Designing a nanobody against a Lactobacillaceae FAD/NAD(P)-binding domain-containing protein

How does a binder cover a surface where greasy side chains lie among charges and exposed backbone? Burying nonpolar atoms usually pays, but a polar group stripped of its water needs a new partner. Our target, an FAD/NAD(P)-binding domain-containing protein from Lactobacillaceae, poses this problem at a site built from strands, helices and loops. All structures and binding effects described here come from a structure prediction model, and none from a laboratory test.

The target sequence is: MGVDFHLNTGVQEITQVGEQFVLSGDNFKLPTDMVFCTAGRIPNVDTIGIQNVGVKTDQHGVIVDDHLQTSNPKIFAMGDVVSTKRPKLTPVAGFEAGYLAGYFNGSTDPIQFKSIPTIVFGQPSLGQVGLPSNIATDDSRYMLITNDMTKWYSYHRLNEPLAKAKVVINRDTETVVGATVLSNHADYLINILTMMIDQHMKIGDFNREILAYPTLASDVQYLI

The starting nanobody, our first parent sequence, is: QVQLQESGGGLVQAGDSLRLSCAASGRTTDNTRMGWFRQAPGKEREFVAASIGDYTIYDSVKGRFTISRNNAKNTVYLQMNSLKPEDTAVYYCVASLGRGGGYISLRDPDNYWGQGTQVTVSS

Modelled complex:
């Protein structure tokens, strides 16, 4: 409530007048005290003159600090426009938006990103999170566990034509640090594994959980 | 509840191969996780490989060691190829009655251990 929408209105320029900013374009000007830039990719920010208000950029986007604040303390950036090595995905942008909401409600902690799983939908689908399996073979701290689940009861019962998983374990911490899953249900499986990685769950602790059995989820205990 | 007997250790020269065997008796099933740890002088016991059933095989020593299992004989084997002096250790068989896949945690309270077999690799 209290939000004005200006649909079909392209911002062409941002200028600073005193303590306010003026957003302008074809037949409009909009003064405001604060700007949240969520628009477009790198070239779009260059065309609206973000440098006119002291915002630094690089070849990958807008430079922000650990609070998503740009070099101008009244301007914040999130989503695809941000200069980052992280994947530019919708759930990541949503996480950044939630962070900023908390920041403006008084939280001053720096943003802390979690593991970012990816999924390629297909028949079967492919999920990936964390440390890649090729790094596991090059570093003695890690162990790679490979399973073919195609004939496991839960997968066979569902007539999955091909199900395979690779899990990377840190030997010193006894935790899962990476996973790759090929299955028609890779989306569910990779999200379970992502939560284990982010919570630093010890393999022994997970294996002692009481899970609904037999299910694809309870079978994760046998992948590690 | 579970008794494990290792065999096949000994003194070999670098580059040799050696096959360890571990026979289990007592309360085991085809799905009992069985595997090998080793302990070099002055070091902690470390995971080498494990098998669950006939199809989970892990090689923690850069492809030189292969685990296999014969469920009819309740026996797990460790084939060690291209042995090096740093492979010198006491090799312990382990059976884990807890749930899990191919990794066996050293600290799992449901682990049963053999008495170990010495493998010595001379340079």
């Amino acid at each position: 409530m209290g939000v004005d929408f200006h649909l079909n209105t392209g911002v062409q320029e941002i200028t600073q007048v005193g303590e306010q900013f003026v957003l302008s374009g074809d037949n409009f000007k909009l003064p405001t005290d604060m700007v949240f830039c969520t628009a477009g990719r790198i070239p779009n920010v260059d065309t609206i003159g973000i440098q006119n208000v002291g915002v630094k950029t690089d070849q990958h986007g807008v430079i922000v600090d650990d609070h998503l604040q740009t070099s101008n303390p009244k301007i914040f950036a999130m989503g695809d426009v941000v200069s980052t090595k992280r994947p530019k995905l919708t759930p990541v942008a949503g996480f950044e938006a939630g962070y900023l909401a908390g920041y403006f409600n008084g939280s001053t902690d720096p943003i802390q990103f979690k593991s970012i799983p990816t999924i390629v939908f297909g028949q079967p689908s492919l999920g990936q999170v964390g440390l890649p399996s090729n790094i596991a073979t090059d570093d003695s701290r890690y162990m790679l566990i490979t399973n073919d689940m195609t004939k496991w009861y839960s997968y066979h019962r569902l007539n999955e034509p091909l199900a395979k998983a690779k899990v990377v374990i840190n030997r010193d911490t006894e935790t899962v640090v990476g996973a790759t899953v090929l299955s028609n249900h890779a989306d569910y499986l990779i999200n379970i594994l992502t939560m284990m990685i982010d919570q630093h769950m010890k393999i022994g602790d997970f294996n002692r959980e009481i899970l609904a059995y037999p299910t694809l989820a309870s079978d994760v205990q046998y992948l590690i | 509840q579970v008794q494990l007997q290792e065999s096949g250790g000994g003194l070999v020269q670098a580059g040799d191969s050696l096959r360890l065997s571990c026979a289990a008796s007592g309360r085991t099933t085809d799905n009992t996780r069985m595997g090998w740890f080793r302990q070099a002088p002055g070091k902690e016991r470390e995971f080498v490989a494990a098998s669950i059933g006939d199809y989970t095989i892990y090689d923690s020593v850069k492809g030189r060691f292969t685990i296999s299992r014969n469920n009819a004989k309740n026996t797990v084997y460790l084939q060690m190829n291209s042995l090096k002096p740093e492979d010198t250790a006491v090799y312990y068989c382990v059976a884990s009655l807890g749930r899990g896949g191919g990794y066996i945690s050293l600290r799992d309270p449901d682990n049963y251990w053999g008495q170990g077999t010495q493998v010595t690799v001379s340079s």

Residues are numbered sequentially along each chain, without an antibody numbering scheme. At the start, the binder's framework residue F47 and CDR2 residue Y58 rest on target M143. In CDR3, Y103 lies against target M143, I169, E174 and I203, while binder residues 101 to 103 form backbone hydrogen bonds with target I224.

We begin with two CDR3 swaps, G100S and G101N. G100 only grazes target N207, Q221, Y222 and I224, whereas G101 bonds backbone to backbone with Q221 and I224. Predicted binding is much weaker. The mutant has no reliable placement on the target, so there are no new contacts to read. The loop may need the compactness or flexibility of glycine, but this pair cannot tell us at which position.

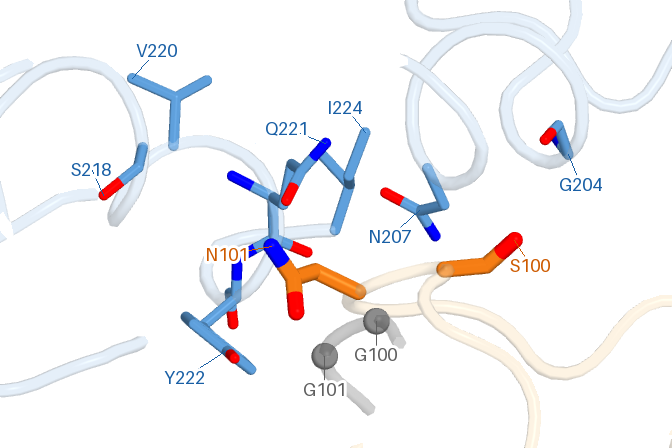
G100S and G101N laid onto the parent pose near target N207, Q221, Y222 and I224, with old side chains in gray, new ones in orange and target residues in blue. Each close-up shows one of several predicted models, with close polar atoms joined by dashes; the text goes by what most predictions agree on, which may be fewer bonds.

S105K replaces a CDR3 serine that hydrogen-bonds to target E174. This mutant comes out far behind in the prediction, with no dependable pose. Although lysine could in principle pair with glutamate, its long, charged side chain may not be accommodated here.

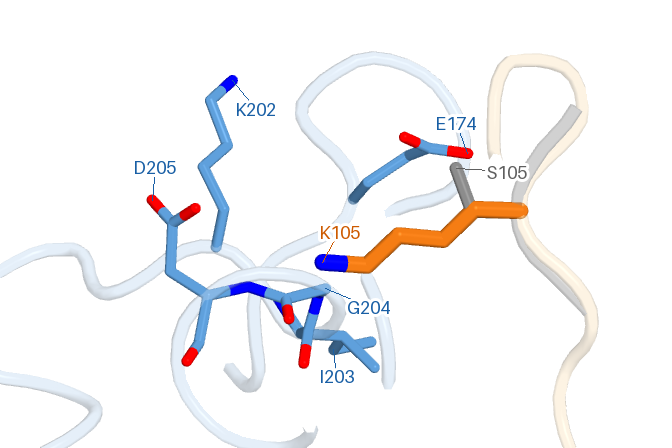
S105K laid onto the parent pose near target E174, K202, I203 and G204.

G101T changes, on its own, the glycine whose backbone pairs with target Q221 and I224. Predicted affinity decreases sharply, and the model cannot settle on a complex. Glycine probably permits a close approach or a backbone conformation that larger residues hinder, which would also fit the asparagine result.

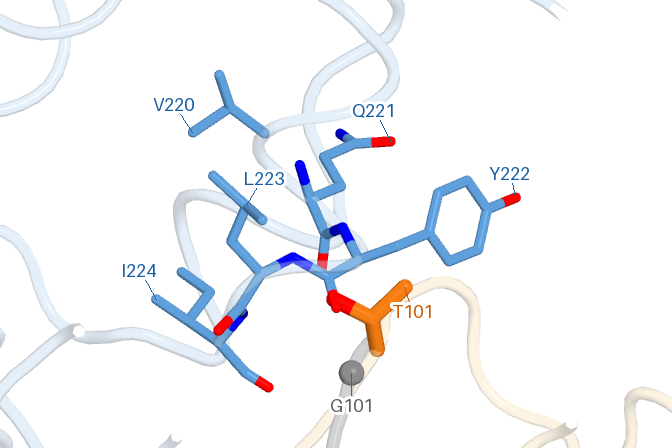
G101T placed on the parent pose beside target Q221, Y222 and I224.

In CDR2, Y58A removes a ring that rests on target M143 and I145. The mutant is expected to be a much weaker binder. No convincing pose emerges, suggesting that this parent sequence relies on the ring to cover the nonpolar patch or to support CDR2.

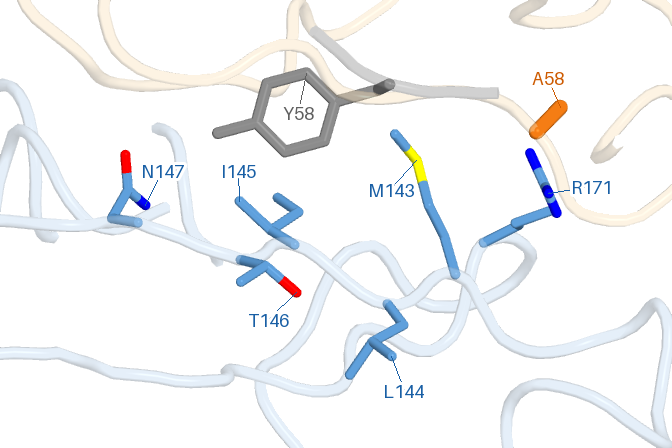
Y58A overlaid on the parent pose near target M143, I145 and R171.

The next mutant combines Y55L in CDR2 with G100H in CDR3. Y55 has no consistent target contact, and G100 makes only its glancing ones. The pair is computed to be strongly unfavorable, and its placement is uncertain. Crowding by histidine is plausible, though the leucine could also contribute.

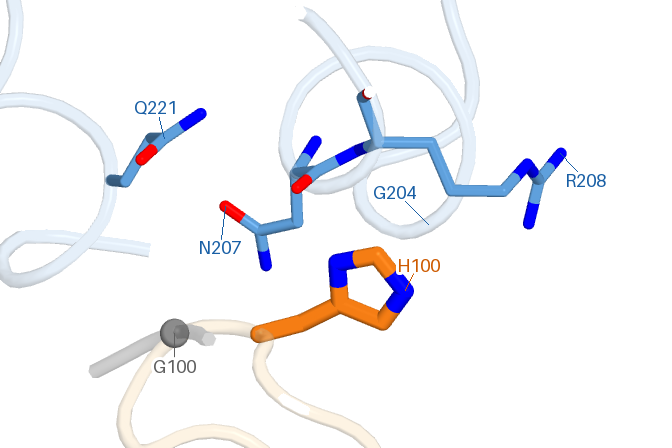
G100H with target G204, N207, R208 and Q221.

G100I alters only the glycine that skims target N207, Q221, Y222 and I224. Predicted binding is much weaker, again without a trustworthy pose. All three mutants that add a side chain here fare poorly, and this one isolates the position. A residue with little contact may still be essential to the shape of a loop.

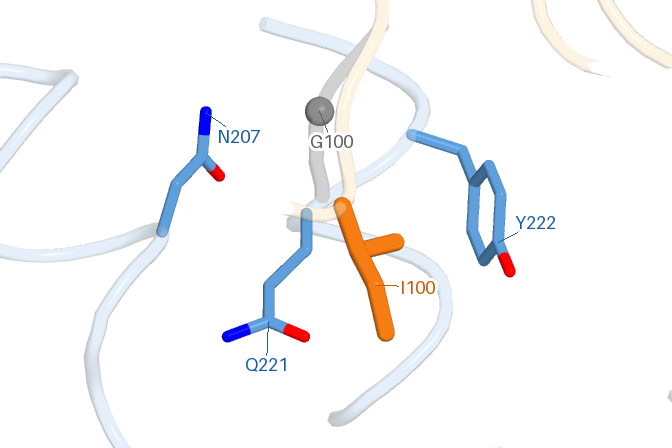
G100I with target N207, Q221 and Y222.

S105A removes the hydroxyl through which the binder's serine bonds to target E174. Predicted affinity increases, and this mutant becomes the parent sequence. Alanine only brushes target E174 and G204. Elsewhere, binder I57 now lies on target M143 and I145, binder D59 forms a salt bridge with target R171, and Y58 loses touch with I145. Taken with the lysine result, this suggests that smallness matters more at 105 than the hydrogen bond, perhaps because it lets the interface settle differently.

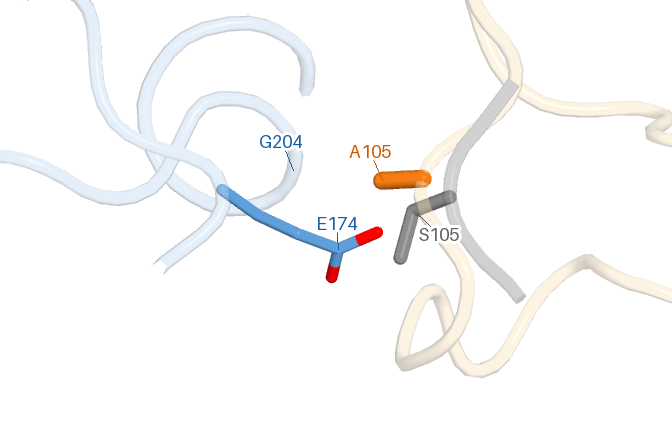
S105A with target E174 and G204.

G98L adds a side chain at a CDR3 position with no steady hold on the target. It comes out ahead in the prediction and is carried forward. The leucine nestles against the target helix at G204, N207 and R208. Since G204 has no side chain, it probably leaves a hollow that leucine can fill. Binder A105 also closes onto target E174, and binder R107 bonds to the backbone of target D172. In exchange, binder R99 loses hydrogen bonds to the backbone of target N207 and E209, and binder P109 eases away from R208.

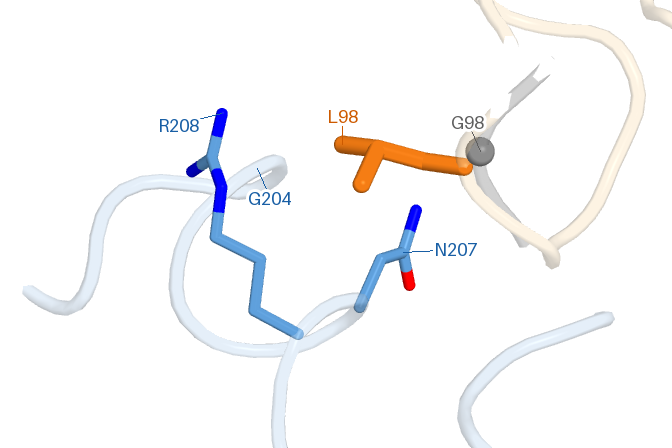
G98L with target G204, N207 and R208.

Now consider I57L with R99K. In CDR2, I57 covers target M143 and I145, while in CDR3, R99 leans on target Y222. The mutant is expected to be a stronger binder, so both swaps enter the parent sequence. L57 keeps the same partners, and nearby D59 gains contact with M143. K99 lies along target N207, Q221 and Y222, hydrogen-bonds to the backbone of N207 and E209, and bonds to N207 through its own backbone too. Lysine's ammonium group suits backbone carbonyls, which may explain the gain, but neither swap is tested alone.

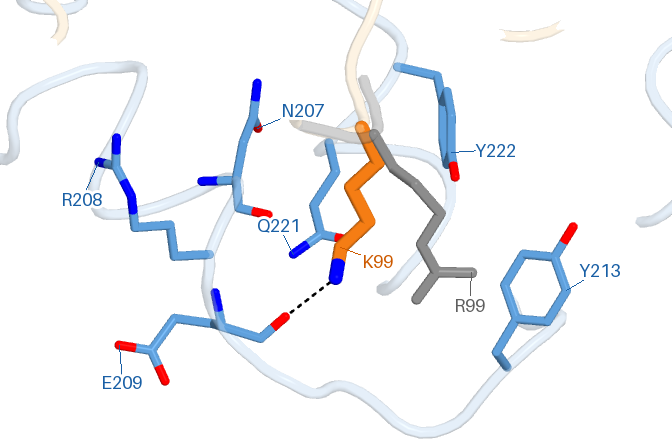
R99K with target N207, E209, Q221 and Y222.

G102F and D110Q both fall in CDR3. G102 by now makes only light contact with target I224, and D110 forms a salt bridge with target R208. Predicted affinity decreases greatly. The binder shifts, F102 merely skims target I145 and I224, Q110 hardly reaches R208, and binder D59 leaves target M143. The added bulk, the lost charge or both could be responsible.

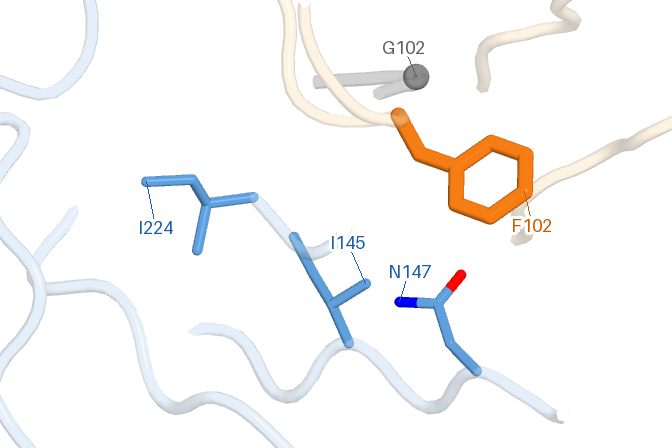
G102F with target I145, N147 and I224.

D110E lengthens by one carbon the acid that pairs with target R208. Predicted binding is essentially unchanged, and the parent sequence keeps aspartate. Glutamate makes the same salt bridge, so the exact reach of the acid seems to matter little.

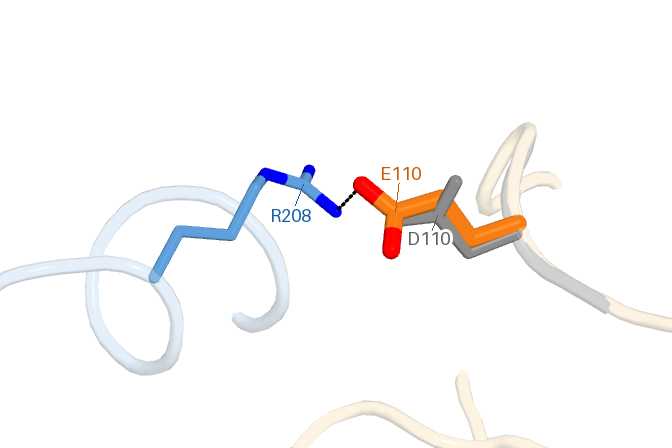
D110E with target R208.

P109V replaces a CDR3 proline that has only marginal contact with target R208. The swap is computed to be highly unfavorable, and no well-defined complex results. The contacts do not explain this. One possibility is that proline's restricted backbone positions the acids on either side of it.

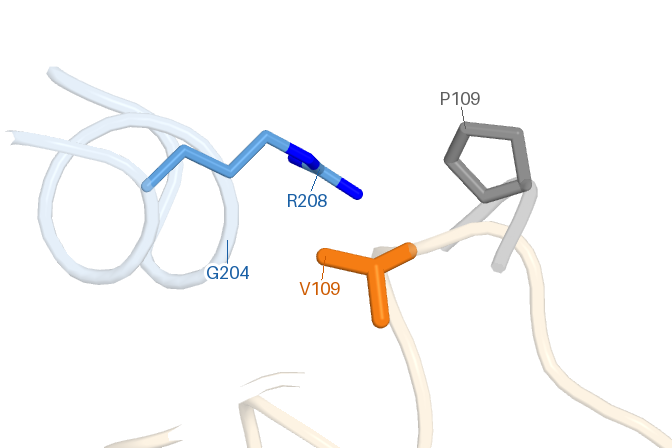
P109V laid onto the parent pose near target G204 and R208.

Another mutant pairs L57V with D108Y. L57 sits on target M143 and I145, and D108, in CDR3, forms a salt bridge with target R208. The mutant comes out far behind in the prediction and cannot be placed with confidence. Valine shortens a nonpolar side chain and tyrosine removes a charge, so either might account for the loss.

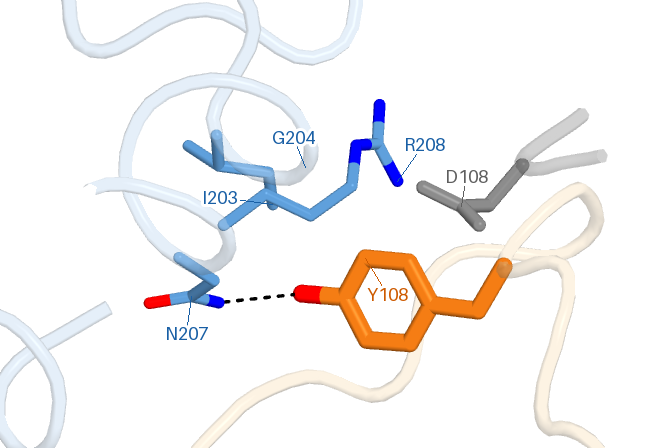
D108Y with target I203, G204, N207 and R208.

D110Y puts an aromatic ring in place of the other aspartate paired with target R208. Predicted binding is far weaker, with no credible pose. Glutamate is tolerated here, while both mutants with a neutral residue fall well behind, so the negative charge is probably what counts, although tyrosine's bulk may add to the cost.

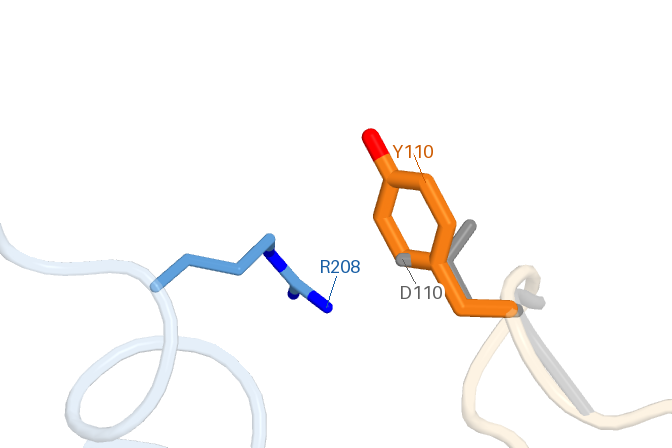
D110Y with target R208.

The best design overall carries I57L, G98L, R99K and S105A. It is expected to be a much stronger binder than the starting nanobody, though its modelled interface is only moderately confident.

Its sequence is: QVQLQESGGGLVQAGDSLRLSCAASGRTTDNTRMGWFRQAPGKEREFVAASIGDYTLYDSVKGRFTISRNNAKNTVYLQMNSLKPEDTAVYYCVASLLKGGGYIALRDPDNYWGQGTQVTVSS

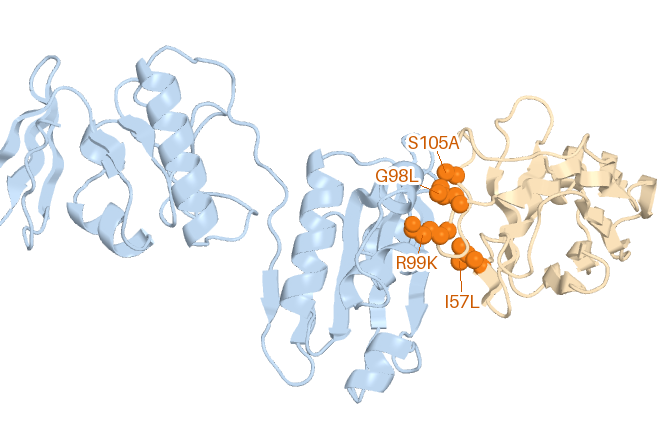
The whole final complex, with the target in pale blue, the binder in pale orange and the side chains of L57, L98, K99 and A105 as orange spheres.

What, then, does this target want? The predictions favor nonpolar cover for the strand surface around target M143 and I145, supplied by binder F47, L57 and Y103, and a leucine at binder position 98 against the helix at G204. They favor a small residue at 105, beside target E174, which is held by the backbone of binder L106 and R107 and by a salt bridge from R107. Lysine at 99 offers hydrogen bonds to the target backbone, though it shares its credit with L57. Acids meet the target's arginines, with binder D59 facing R171, and D108 and D110 facing R208. Either acid serves at 110.

The predictions also favor keeping the residues that probably shape CDR3, namely the glycines at 100 and 101 and the proline at 109. The swaps to avoid are those that replace these residues, put lysine at 105 or remove the negative charges facing target R208. Trimming binder Y58 to alanine is also disfavored, at least in the starting design.